The target was a Micrococcales methylated-DNA-[protein]-cysteine S-methyltransferase DNA binding domain-containing protein, possibly a single domain of it: MDDLRVERILRAVECVPRGRVATYGLIGKVVGEVPRVIGWTMHAWGSEQRWWRIVNAAGTIPGHTARALPHWRDEGLLAASASGVPGADVEPGAARVDLPRVLMEHQALERAWREATADLPSLEQIPGGPRR

The starting binder was a 120-residue nanobody, numbered here sequentially and not by an antibody scheme: QLQLVESGGGLVQAGGSLRLSCTASGRAYRMGWFRQGPGKEREFVARIEWSDGYTYYADSVKGRFTISRDNAKNTLYLQMNSLKSEDTAVYYCAARKTVIRFTVDGIDSWGKGTRVTVSS

Modelled complex:
């Protein structure tokens, strides 16, 4: 595993503040990785990170949505239920975040990430690196 | 390499409180506390993220210990409340340049430690 590649990805994840989320696609766009690589990195390293803030395009974390739910409630991330009360009557596995409201803005994430990674070498210094 | 100097250790009765400080010669991406009890391996206690101040705690101290940071003073704190005899240890300030491997083997800089003894 390339520690620099992982470091650059995880610093983007850490740029997502309380009360916001990013999609795997948004993280990937910012750091220059495909969403599958972001997903793999979160699987391998995510337990030490605020993993509940990184969701798929549906606003869920497949296989982990029930464990994310307490965090989503605590941070005010939940989509409104049919009753209009966020999370009030949601099955744990059916919960999702309110992406239109809480998705981090692309340029804000990119600016925070560039600042957070200013001390790191670029991936272009690693020929044949993790571009797949 | 950062120089890390701990202070605030001492003898305290069970149920009491103690506040540890760690003054650093500069900044690191992650800082935190480890401890080593008698006859035990050094273990993670708490860490704080430089980027946004997010905190992580070992299960054994969650709800009793609070890590915090004063950026202006380059100082890290560990407020320890409701102390128990099993909290007796040498407490080490630790710094890591990266976001991964905040573990004994991954730490870049260690303090010399400050002793905390919790008596019954």

The site on the target comprised helical residues D3, V6, E7, L10, R11, E14, W45 and A116 and loop residues E48, Q49, R50, D119 and L120. All structures were computed, and every binding outcome reflects an assessment of those predicted interfaces, not a measurement.

The starting nanobody served as the first working design. Mutant Y54F+T98Y changed binder Y54, which lay against target R50 and W52, and binder T98, which touched target E7. Judged against the start, the pair conferred greatly improved predicted binding and was carried forward. F54 kept the same partners, while Y98 reached target L120 as well as E7. Binder R47 also gained a salt bridge to target E48, and binder I100 a backbone hydrogen bond to target E7. The ring at 98 plausibly covered surface beyond threonine's reach, although neither mutation was tested alone.

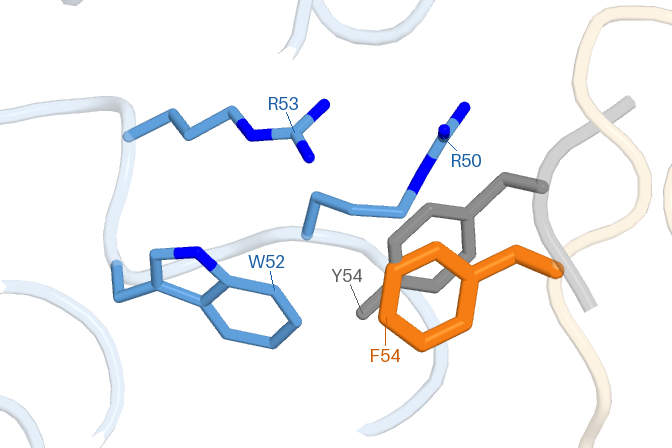
Y54F beside target R50, W52 and R53, with the old side chain gray, the new one orange and target residues blue. These views use one predicted model apiece and draw its polar contacts as dashes; the discussion ignores those that don't recur across predictions.

Mutant R47L+Y98F replaced the arginine that bonded to the side chain and backbone of target E48, and the tyrosine resting on target E7 and L120. Given these mutations, expected binding was essentially unaltered, and the working design was retained. L47 only grazed target E48, whereas F98 kept both partners. Binder F54 and Y56 lost contacts, but binder R30 gained a hydrogen bond to target E48 and binder E49 a salt bridge to target R50. These shifts may have cancelled out, and the hydroxyl at 98 appeared dispensable.

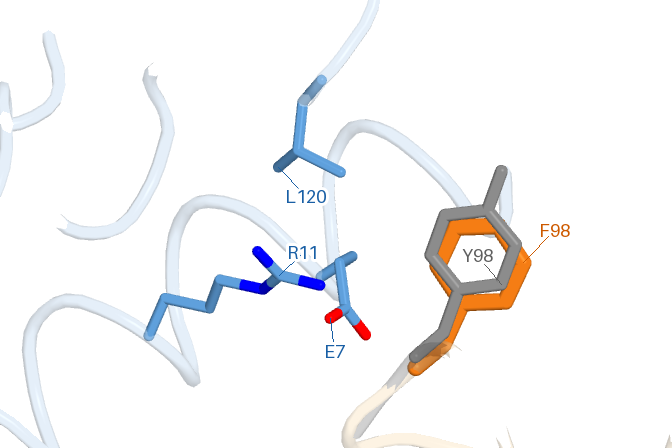
Y98F beside target E7, R11 and L120.

Y29D put a short acid in place of a ring that leaned on target R11. Versus the working design, this mutant was predicted to be much the weaker binder and was discarded. It could not be placed reliably on the target. An opposite charge was apparently no substitute for an aromatic face against the arginine.

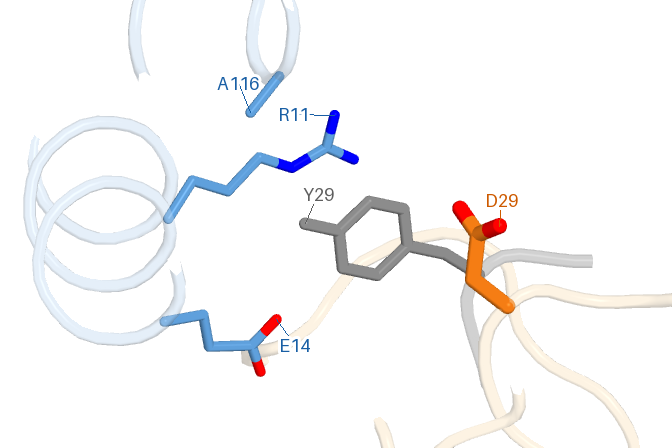
Y29D beside target R11, E14 and A116.

D52W+F54W altered binder D52, which formed a salt bridge with target R50, and binder F54, which contacted target R50 and W52. The mutant behaved in the model as a severely compromised binder and was dropped. No dependable binding mode emerged. Loss of the ion pair or crowding by two indole rings could have been responsible.

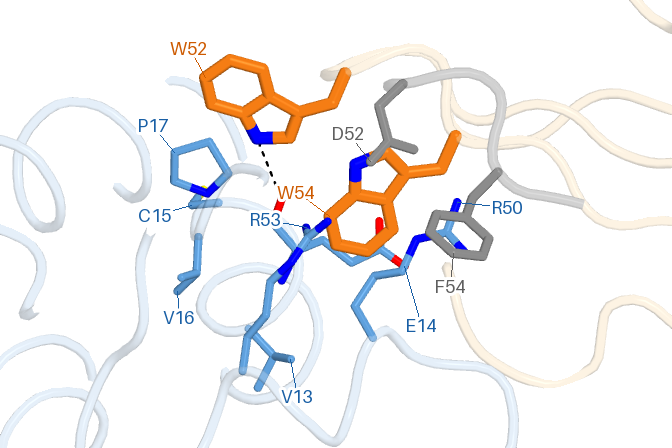
F54W and D52W near target E14, R50 and R53.

Y29W+V99N enlarged the ring on target R11 and replaced a valine that nestled against target E7, L10 and E14, with a backbone hydrogen bond to E7. With these mutations, the binder was predicted to hold the target far less firmly, and neither was kept. The complex was too uncertain to assign contacts. An oversized ring, a polar amide beside target L10, or both may have spoiled the fit.

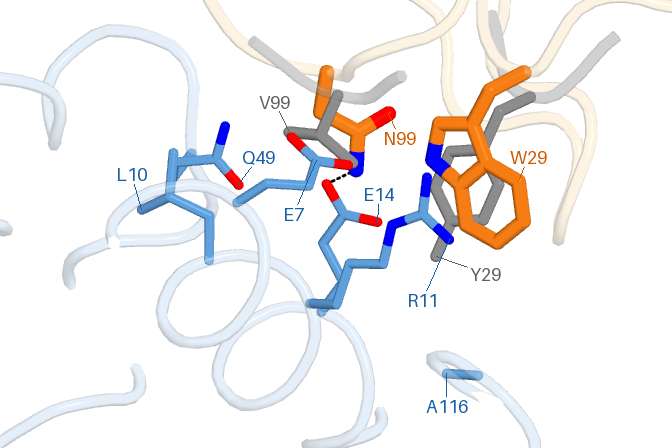
V99N and Y29W near target E7, L10, R11 and E14.

E49T removed a binder carboxylate that sat close to the like charge of target E14. The modelled grip tightened, and the mutation joined the working design. T49 made only glancing contact with target E14 and R50, and binder Y56 lost its hydrogen bond to the backbone of target E48. The gain therefore probably came from relief of charge repulsion.

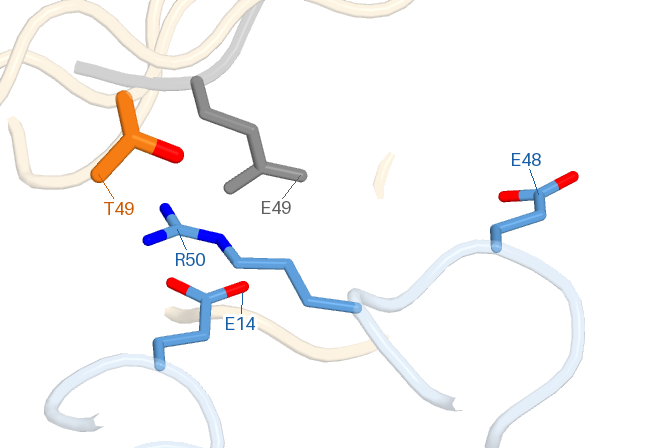
E49T beside target E14, E48 and R50.

R96K exchanged one basic residue for another at a binder position with no persistent target contact. Relative to the working design, it conferred greatly diminished predicted binding and was rejected. K96 likewise made no lasting contact, so the contacts did not explain the result. An effect on the shape of the binding loop was one possibility.

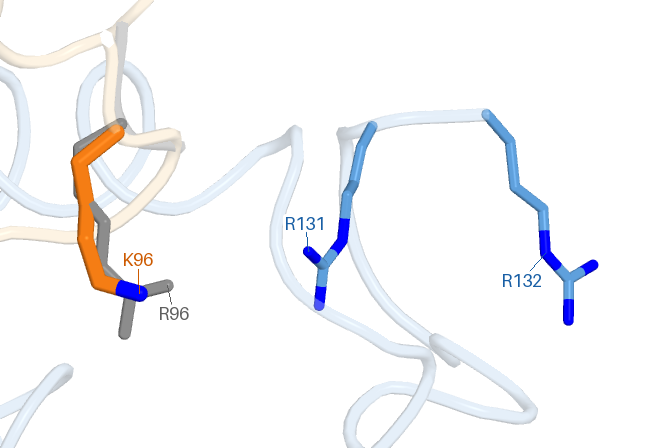
R96K with target R131 and R132.

R96K+V99I combined that mutation with a larger side chain at binder V99, which touched target E7, L10 and E14. Binding was expected to be diminished, and the pair was set aside. K96 again lacked a stable partner, while I99 preserved the valine's contacts and added target R11. Because the loss was smaller than with R96K alone, isoleucine may have partly compensated.

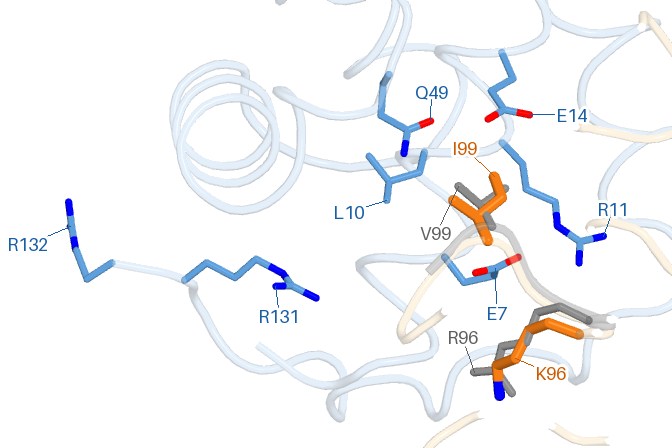
V99I and R96K with target E7, L10, R11, E14, R131 and R132.

I100R+G106W changed binder I100, which contacted target D3, V6 and W45 and made a backbone hydrogen bond to E7, along with binder G106, which had no consistent partner. The mutant was computed to be a far weaker binder than the working design and was not adopted. R100 formed a salt bridge with target D3 and touched V6, L10 and W45, but the backbone bond disappeared, and binder Y98 lost target L120. Either bulky replacement might have shifted the loop at a cost exceeding the value of the new ion pair.

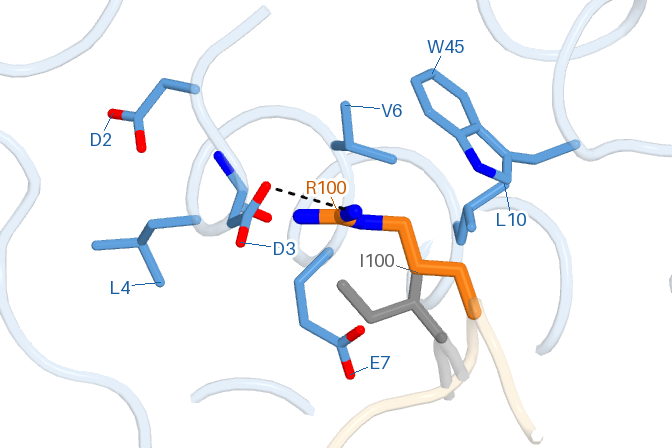
I100R beside target D3, V6, E7, L10 and W45.

V99Q+I107E placed polar residues at the valine facing target E7, L10 and E14 and at binder I107, which did not regularly meet the target. The mutant behaved as a compromised binder in the prediction and was dropped. Q99 hydrogen-bonded to target E48 and Q49 and retained L10 and the backbone bond, but no longer packed against E7 or E14. Binder E107 stayed unengaged. Among other shifts, binder R30 approached the like-charged target R11, binder I100 lost its bond to target E7, and binder R101 left target W45. The new polar bonds apparently did not repay these disruptions.

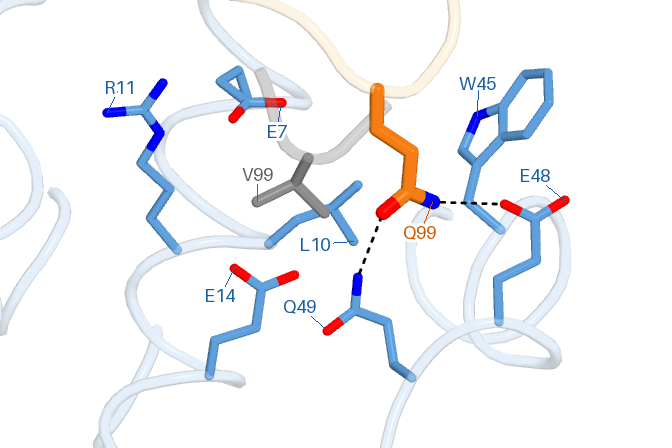
V99Q beside target E7, L10, E14, E48 and Q49.

Y98E+D108Q replaced the ring spanning target E7 and L120 and neutralized a binder aspartate with no sustained target contact. The modelled binder held the target much less firmly, and the working design stood. No trustworthy complex was obtained. Glutamate at 98 would sacrifice aromatic packing and could repel target E7, though D108Q may also have contributed.

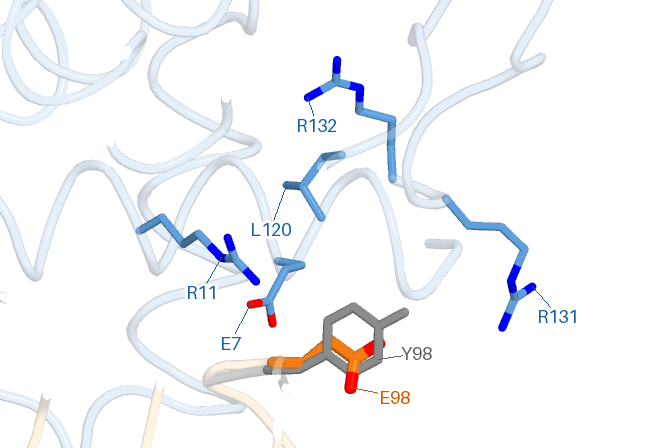
Y98E beside target E7, R11 and L120.

Y98D alone exchanged the same ring on target E7 and L120 for a shorter acid. The predicted grip loosened sharply, and the mutation was rejected. The binder's placement was again unresolved. An acid at 98 thus sufficed for a large loss, consistent with lost packing and charge repulsion.

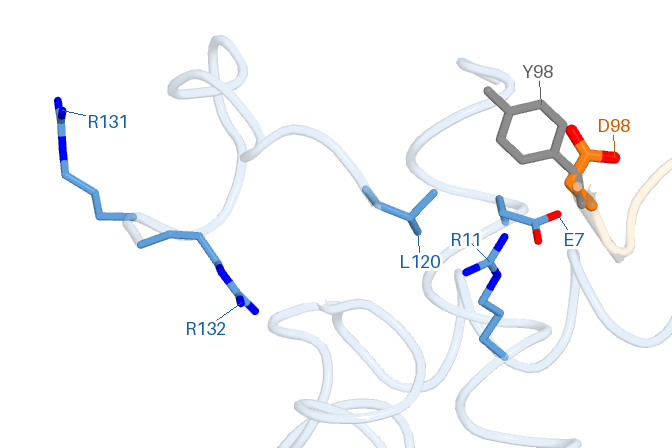
Y98D beside target E7, R11 and L120.

F54D+I100W changed the phenylalanine on target R50 and W52 and the isoleucine on target D3, V6, E7 and W45. Judged against the working design, the pair conferred much poorer computed binding and was discarded. New contacts could not be assigned with confidence. Removing the ring at 54 or overfilling the space at 100 could each have been harmful.

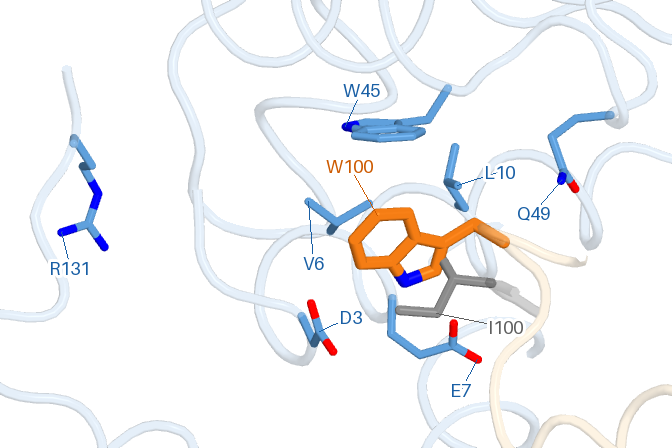
I100W beside target D3, V6, E7 and W45.

D52W+I100E removed the salt-bridge partner of target R50 and made that same isoleucine acidic. Expected binding was greatly diminished, and neither mutation was retained. The prediction did not settle on a credible arrangement. Glutamate would probably be unwelcome near target D3 and E7, but the lost ion pair offered an equally plausible cause.

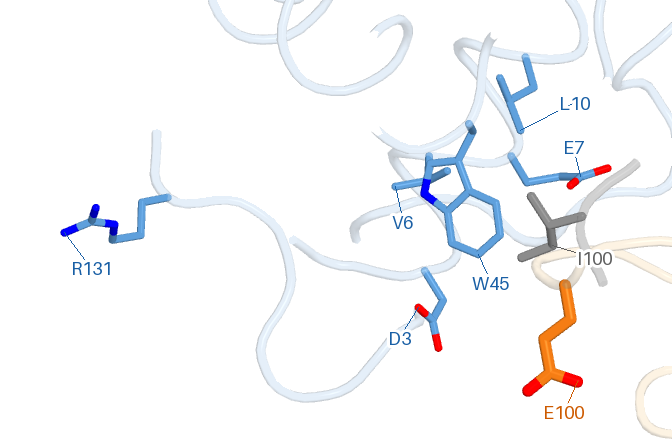
I100E beside target D3, V6, E7 and W45.

R101N+D108S altered binder R101, which formed a salt bridge with target D3 and lay on W45, together with the unengaged binder D108. This mutant was predicted to be by far the weaker binder, so the working design was unchanged. N101 scarcely reached target D3, and S108 found no regular partner. Asparagine presumably lacked the length and charge to stand in for arginine, although its effect was not isolated.

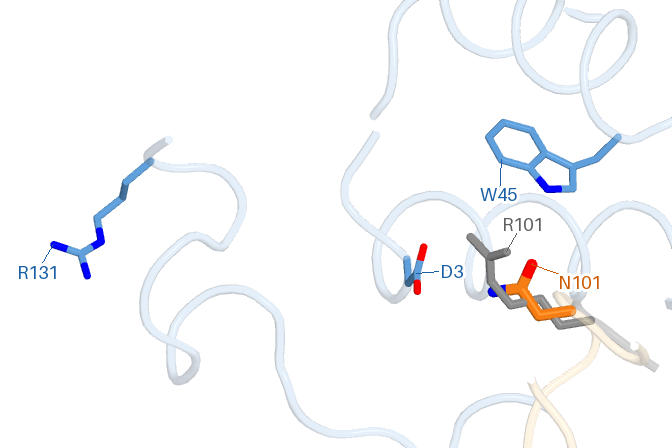
R101N beside target D3, W45 and R131.

R96S+R101G removed two binder arginines, the first without a stable target contact and the second engaging target D3 and W45. The mutant was modelled as a severely compromised binder and was set aside. Neither new residue contacted the target consistently. The missing salt bridge, a more flexible loop or the loss of an indirect role for R96 could all have contributed.

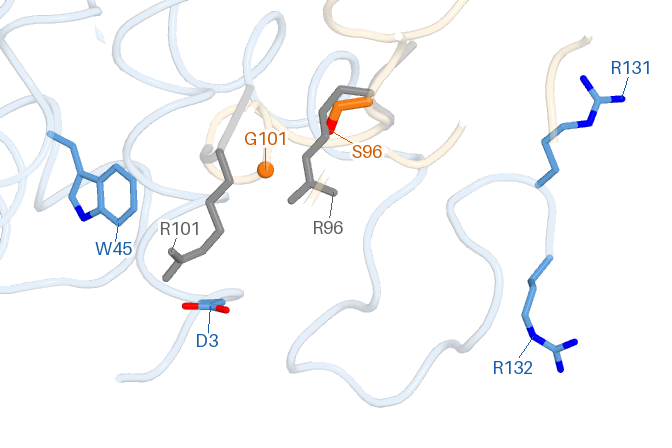
R101G and R96S with target D3, W45, R131 and R132.

R30T+V99I shortened binder R30, which made a salt bridge with target E14 and a hydrogen bond to target Q49, and enlarged the valine on target E7, L10 and E14. With this pair, the binder was predicted to hold the target more firmly, and both mutations were carried forward. T30 had no persistent contact, but I99 added target R11, binder T49 now packed against and hydrogen-bonded to target E14, and binder F54 reached target Q49. Fuller packing and a new partner for E14 probably outweighed the lost salt bridge. A benefit from isoleucine agreed with the R96K mutants, while the separate effect of R30T remained unknown.

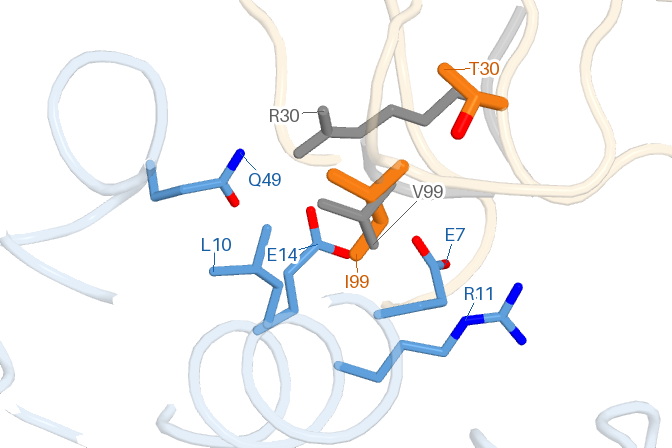
V99I and R30T near target E7, L10, R11, E14 and Q49.

The best design overall carried R30T+E49T+Y54F+T98Y+V99I, had a confidently modelled interface and was predicted to bind far better than the start: QLQLVESGGGLVQAGGSLRLSCTASGRAYTMGWFRQGPGKEREFVARITWSDGFTYYADSVKGRFTISRDNAKNTLYLQMNSLKSEDTAVYYCAARKYIIRFTVDGIDSWGKGTRVTVSS

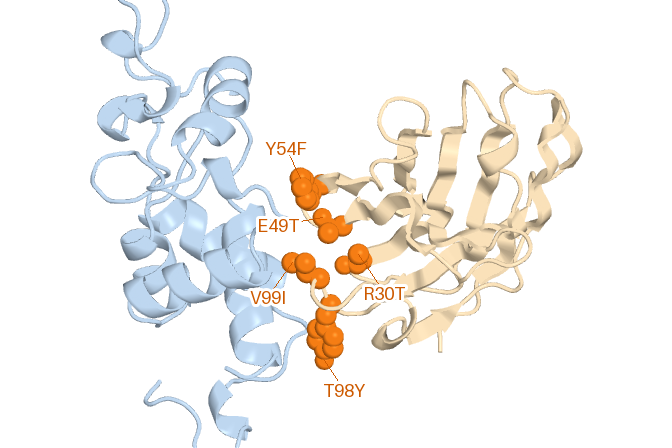
The whole final complex, with the target pale blue, the binder pale orange and side chains that differ from the start as orange spheres.

The predictions favored a binder whose residues 97 to 101 lay closely along the target's N-terminal helix, secured by backbone hydrogen bonds to target E7 and R11. They preferred an aromatic ring at binder 98 against target E7 and L120, branched hydrophobic residues at 99 and 100 against target L10 and W45 respectively, and arginine at 101 opposite target D3. Around this core, the best model placed binder Y29 on target R11, a small neutral residue at binder 49 beside target E14, binder D52 and F54 at target R50, and binder R47 and Y56 at target E48. The predictions disfavored acids at binder 29, 49 and 98, and replacement of R96 despite its lack of direct contact. Polar residues at 99, charged residues at 100 and added tryptophans also fared poorly, though all were tested only alongside other mutations.